The target is a CobW C-terminal domain-containing protein from Paracoccus methylarcula, and the sequence here may be just one domain of it.

Target sequence: MPVPARGHVPTPAPHGQFASLLLTPDGLVDAEGLAQALAGDPDITRAKGFVPTRTGLALLHVVGHRNSVEAATGDHPVGVVCIGLKGRLDPARLNRAMSDAEAAVRPVS

We start from this 72-residue minibinder: NKLPTLEELKAKGFNNLSEEDLKILAKYARKELGLDSAKKVRAFFYNYSQMDEEFEGEIALVWEKIKKGLSQ

The predicted pose of the binder on its target:
Amino acid sequence: MPVPARGHVPTPAPHGQFASLLLTPDGLVDAEGLAQALAGDPDITRAKGFVPTRTGLALLHVVGHRNSVEAATGDHPVGVVCIGLKGRLDPARLNRAMSDAEAAVRPVS
Amino acid sequence: NKLPTLEELKAKGFNNLSEEDLKILAKYARKELGLDSAKKVRAFFYNYSQMDEEFEGEIALVWEKIKKGLSQ
């Protein structure tokens, strides 16, 4: 029997409206790499959030094909909200983009 | 007694929601958004509320579904 606690959140019926999803890092993130990956993803319209980096908390923005990463000051909840067209957001691919960005920070050297 | 409105939660500031508020939101947001903890709920609404106003309509639709589930 499959484990029902694995929540896939199906988007509402796809009719040109937006869907959204939260990416949650488990550790330090290559924020620039993540921002570039999200900005290059044709299914992402917007992304925004805060991720921990080696130099502190960073604010990530993606708007269309543009992205920016800025140092953040103050306390902010960690996580990146991604928005795209309904039926286009792929949670597995987006979670993998986060995992890849985390792996990029954890070199043994 | 009644679930607070999205407007009321926004007025508090999504970073200032109580644990009780967050647990209520998590119970209903899990089904609609896959947000299964108070921590995820806080991060989602905090960041979503700071995006362009055109996306407030989308989160408001999810909120109405959550409220509808509570009224039954």

The site is mostly beta strands. There the target offers the hydrophobic F18, L22, F50, V81 and I83, the small polar S20, and the positively charged R46 and K48, while a loop adds H76 and P77. The binder meets this surface mainly with its third helix. Every structure and binding verdict we discuss is a prediction from a modelled interface, not a measurement. Each mutant is built on the running best and compared with it.

## Mutant 1

For the K40->L + Y48->L variant, the predicted strength of binding shrinks. Both positions lie in binder helix 3, where K40 rests against target L22, and Y48 against target S20 and I83. The mutant cannot be placed reliably, so we have no new contacts to inspect. Leucine may lack the reach of the original side chains, but either change could be responsible.

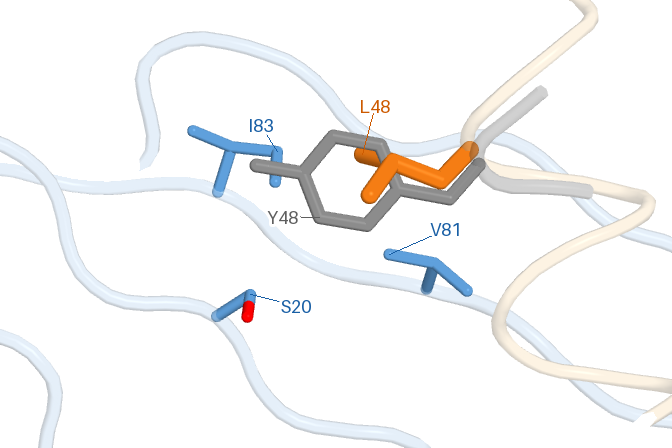
Binder Y48->L near target S20, V81 and I83, with the old side chain gray, the new one orange and target residues blue. Each close-up shows one of several predicted models, with close polar atoms joined by dashes; some don't hold up in repeat predictions, and the text doesn't count them.

## Mutant 2

Computed against the running best, still our starting design, Y48->F + E58->D is negative for binding. Binder Y48 loses its hydroxyl, and E58, which touches target F18 from helix 4, becomes one carbon shorter. Both changes are conservative, yet together they leave the model unsure where the binder sits.

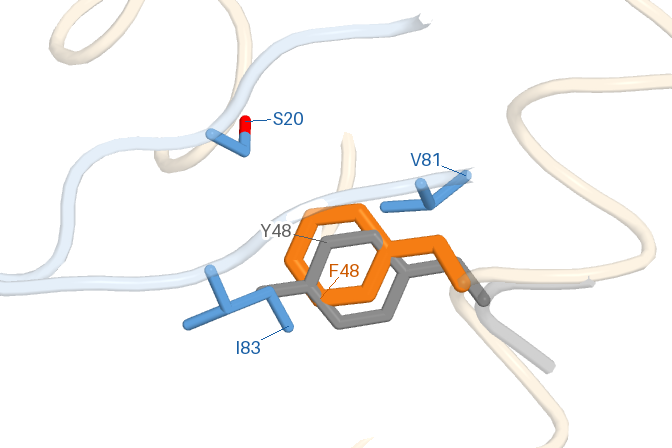
Binder Y48->F beside target S20, V81 and I83.

## Mutant 3

Following K12->Y + K31->E + E53->Y, the complex shows greatly improved predicted binding. Binder positions 12 and 31, in helices 1 and 2, make no lasting target contact before or after. Neither does the loop glutamate at 53, but its replacement tyrosine settles against target F18 and I83.

The binder shifts, bringing its F44 onto target L22 and its M51 onto target R46. Binder D52 and E54 lose their salt bridges to that arginine, and F55 leaves target F18. Covering a hydrophobic patch with a ring plausibly outweighs those losses, although the tyrosine is not tested alone. We carry all three changes forward.

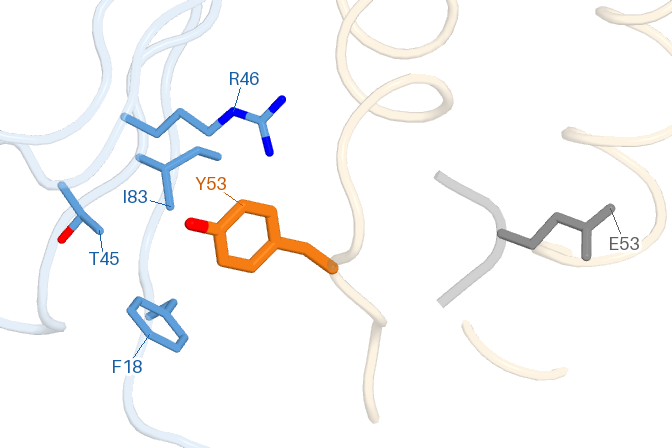
Binder E53->Y with target F18, T45, R46 and I83, the old binder superimposed on the new pose.

## Mutant 4

For L33->I + F44->H + E56->M, the expected strength of binding shrinks sharply. In the running best, binder L33 grazes target S20, E56 touches target H15, and F44 lies across target S20, L22 and V81. No dependable arrangement emerges for the mutant. A polar histidine probably suits that largely hydrophobic patch poorly, though the other changes may contribute.

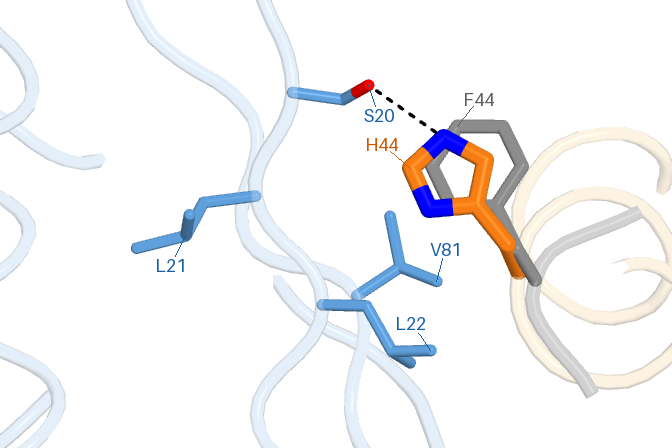
Binder F44->H among target S20, L21, L22 and V81.

## Mutant 5

Set against the running best, L33->G + Q50->D computes as negative for binding. Binder position 50 trades a hydrogen bond to target K48 for a salt bridge, and binder N47 gains packing against that lysine and a hydrogen bond to the backbone of target G79. However, binder position 33 no longer brushes target S20, and F44 loses target L22. Glycine may loosen helix 2, and the new polar contacts apparently do not compensate.

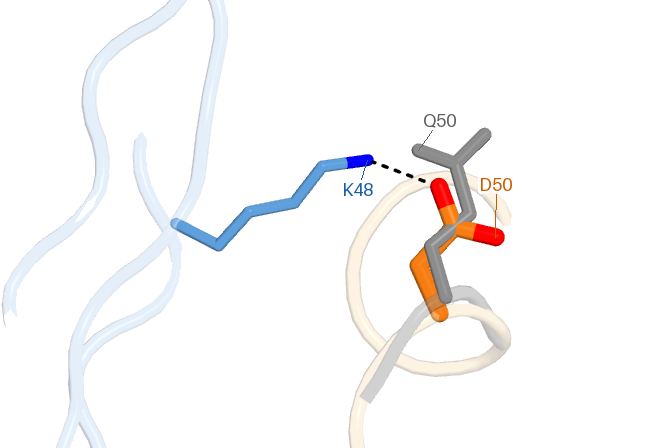
Binder Q50->D next to target K48.

## Mutant 6

Following M51->L + A60->L, the modelled complex shows improved binding. In binder helix 3, M51 touches target R46, K48, V81 and I83. Leucine keeps only K48 and I83, while binder Y53 picks up target R46. Binder position 60, in helix 4, stays off the target. The less flexible leucine at 51 may fit more neatly, or L60 may steady the fold. We keep both.

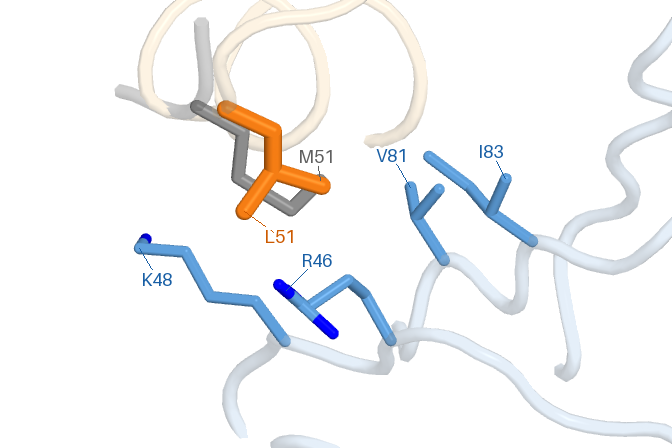
Binder M51->L with target R46, K48, V81 and I83.

## Mutant 7

For the E32->N + F55->P + L61->K + W63->F variant, the predicted strength of binding grows. These binder positions lie in helix 2, the loop after helix 3, and helix 4. None holds a consistent target contact before or after, so contacts do not explain the gain. All four changes join the running best.

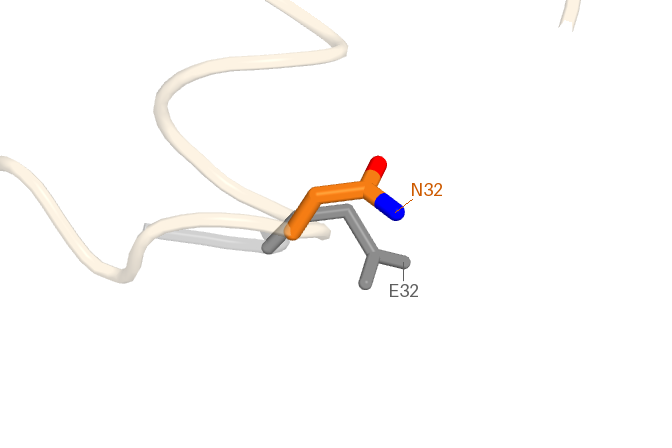
Binder E32->N, with no target residue near enough to draw.

## Mutant 8

Computed against the running best, L51->T + E56->L is strongly negative for binding. Beforehand, binder L51 leans on target K48 and I83, and the loop residue E56 hydrogen-bonds to the backbone of target G16. Afterwards, the binder's placement is uncertain. Threonine offers less hydrophobic surface and favors helices less, and a leucine side chain cannot make that hydrogen bond, so either change could hurt.

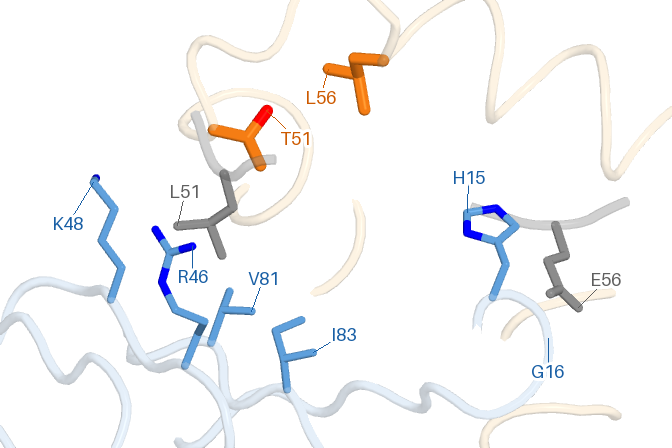
Binder L51->T + E56->L overlaid on the earlier pose, with target H15, G16, R46, K48, V81 and I83.

## Mutant 9

Following F44->L + E54->H + E56->L, the complex shows severely impaired predicted binding. In the running best, binder F44 spans target S20, L21, L22 and V81, E54 skims target H15, and E56 bonds to target G16. The model finds no convincing fit for the mutant. Losing the broad ring is a likely cause, but E56->L also appears in the previous mutant and remains a suspect.

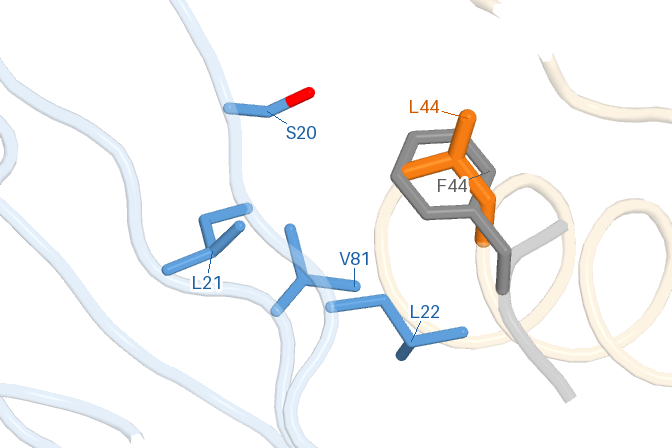
Binder F44->L facing target S20, L21, L22 and V81.

## Mutant 10

For Y46->F + N47->E + L51->F, the modelled strength of binding falls steeply. Binder Y46 normally lies against target F50, H76 and P77 and hydrogen-bonds to H76, while N47 hydrogen-bonds to target K48 and touches F50 and V81. The mutant docks differently: its F46 has no stable partner, E47 meets target L22, and position 51 moves from target K48 and I83 to P91. This suggests that these helix 3 residues together help set the binder's orientation.

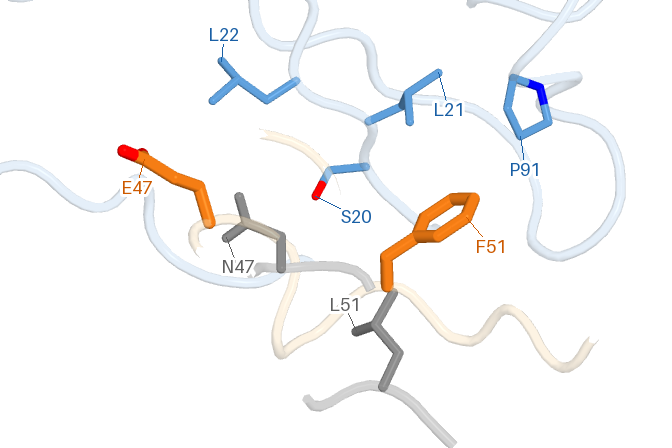
Binder N47->E + L51->F with target S20, L21, L22 and P91, the old binder superimposed on the new pose.

## Mutant 11

Compared with the running best, L35->F + F44->W is predicted to be strongly negative for binding. Binder loop position 35 still touches target L22. Tryptophan at 44 keeps target S20 and V81 and adds a hydrogen bond to S20, but gives up L21 and L22. Farther along, binder Y53 loses target F18, and E56 no longer rests against target G16. The larger rings may keep the binder from seating closely.

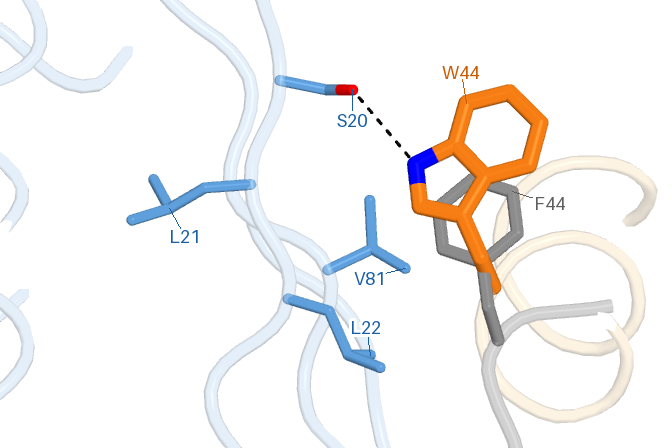
Binder F44->W alongside target S20, L21, L22 and V81.

## Mutant 12

Following L35->I + D36->H, the complex shows improved computed binding. In this binder loop, isoleucine preserves the contact with target L22, and position 36 remains out of regular contact. Elsewhere, binder Y48 gains target V81, while E56 loses its packing against target G16. A reshaped loop may seat helix 3 better, though we cannot separate the two changes. Both go forward.

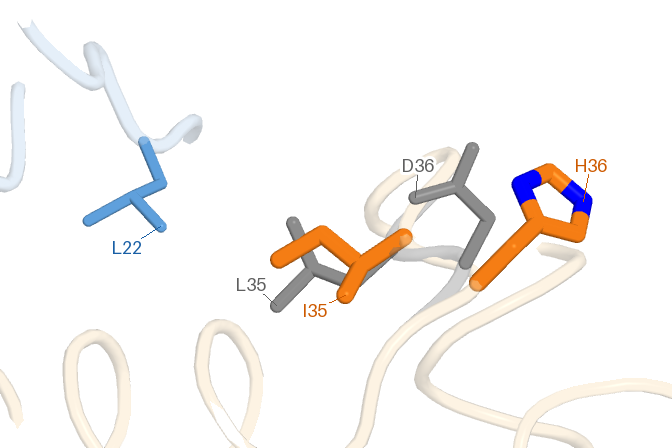
Binder L35->I + D36->H near target L22.

## Mutant 13

For the Y48->L + Y53->L variant, the predicted strength of binding shrinks greatly. Binder Y48 covers target V81 and I83, and Y53 covers target F18, R46 and I83, so both rings converge on one isoleucine. With leucines, no trustworthy complex emerges. Hydrophobicity alone seems insufficient, and a ring's size and flatness may matter at one or both positions.

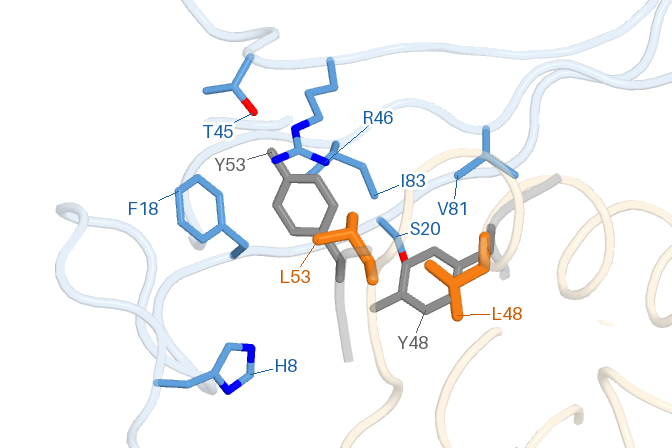
Binder Y48->L + Y53->L with target residues including F18, R46, V81 and I83.

## Mutant 14

Computed against the running best, K40->N + Y46->I comes out negative for binding. The shorter asparagine at binder position 40 keeps target L22 but loses T24. Isoleucine at 46 retains only target P77, giving up F50, H76 and the hydrogen bond, and binder R42 also comes off P77. Thinner coverage of this target loop is a reasonable explanation, perhaps along with the lost reach at 40.

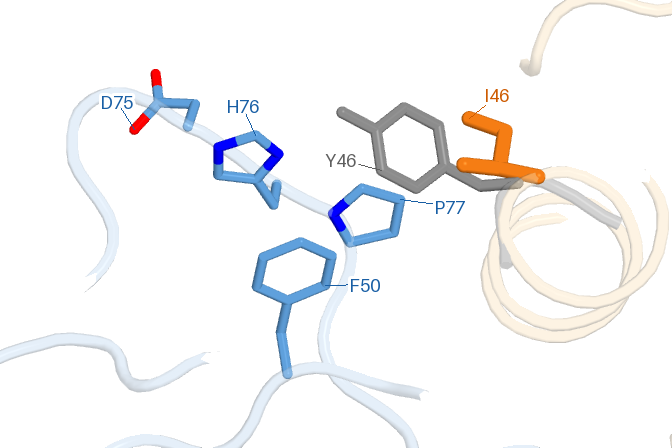
Binder Y46->I beside target F50, D75, H76 and P77.

## Mutant 15

Following F44->Y + N47->Q + E54->K + E56->M, the modelled complex shows badly impaired binding. Binder Y44, like the earlier tryptophan, hydrogen-bonds to target S20 but loses L21 and L22. Binder Q47 keeps target F50 and V81 and reaches G49, but loses K48 and its hydrogen bond. The faint contacts of binder positions 54 and 56 vanish.

The binder also shifts, separating its R42, Y48 and L51 from target P77, V81 and R46, respectively. Slightly longer side chains at 44 and 47 may be enough to displace the helix.

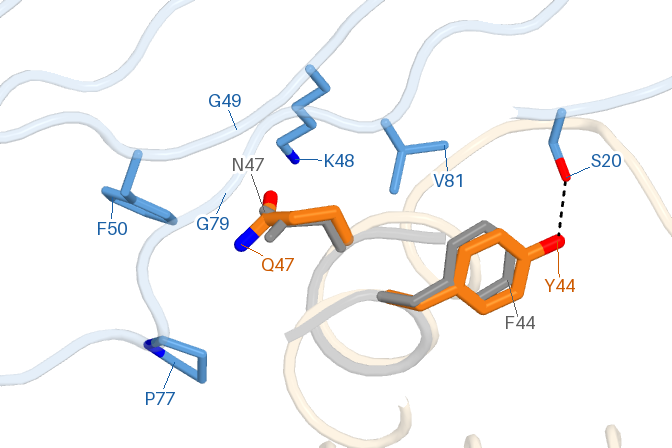
Binder F44->Y + N47->Q with target residues including S20, K48, G49, F50 and V81.

## Mutant 16

For Y48->M + Y53->M + E54->V, the expected strength of binding drops sharply. Binder E54 only grazes target V3, whereas the two tyrosines together cover target F18, R46, V81 and I83. The mutant has no reliable placement. Flexible methionines seem no more able than leucines to replace this pair of rings, though the valine may also play a part.

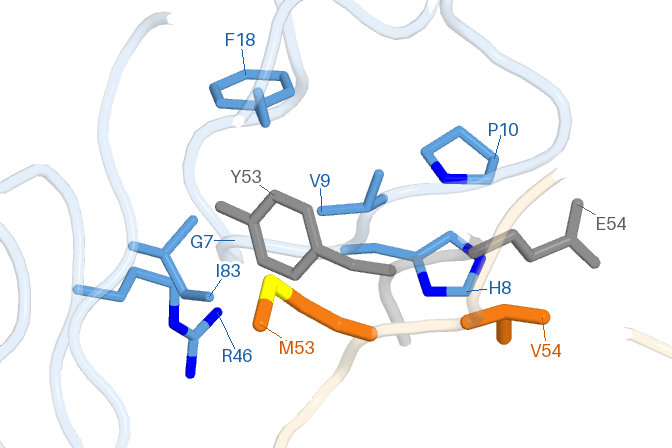
Binder Y53->M + E54->V with target residues including H8, F18, R46 and I83.

## The design and its target

The best design overall is mutant 12, which is predicted to bind far better than the start and has a confidently modelled interface. It carries K12->Y + K31->E + E32->N + L35->I + D36->H + M51->L + E53->Y + F55->P + A60->L + L61->K + W63->F.

Final sequence: NKLPTLEELKAYGFNNLSEEDLKILAKYARENLGIHSAKKVRAFFYNYSQLDYEPEGEILKVFEKIKKGLSQ

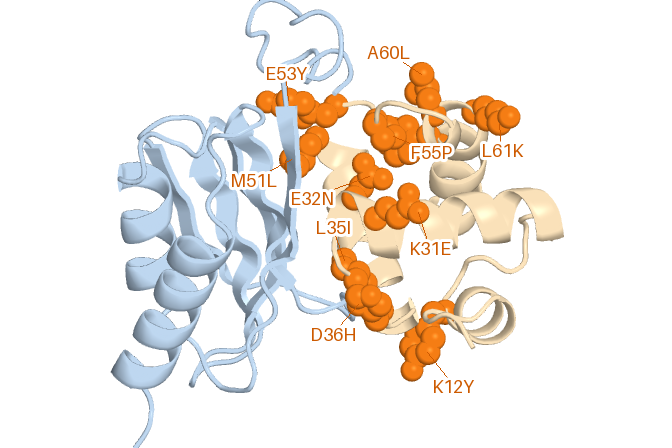
The whole final complex, with the target pale blue, the binder pale orange and side chains that differ from the start as orange spheres.

So what does this target want? Since the changes always come in groups, each preference is an inference. The predictions favor a helix and adjoining loop that lay aromatic rings across the target's strands: phenylalanine at binder position 44 over target S20, L21, L22 and V81, and tyrosines at 48 and 53 around target I83. They also favor aliphatic support, with binder I35 on target L22 and binder L51 on target K48 and I83.

Around that core, the favored design has hydrogen bonds from binder Y46 to target H76, and from binder N47 and Q50 to target K48. The binder's long K40 and R42 reach target T24 and P77, respectively.

The predictions disfavor designs that shrink, enlarge or add polarity to binder F44, swap the interface tyrosines for non-aromatic residues, or alter N47. Nor do they reward an extra hydrogen bond or salt bridge when it comes with lost hydrophobic packing against the target's strands.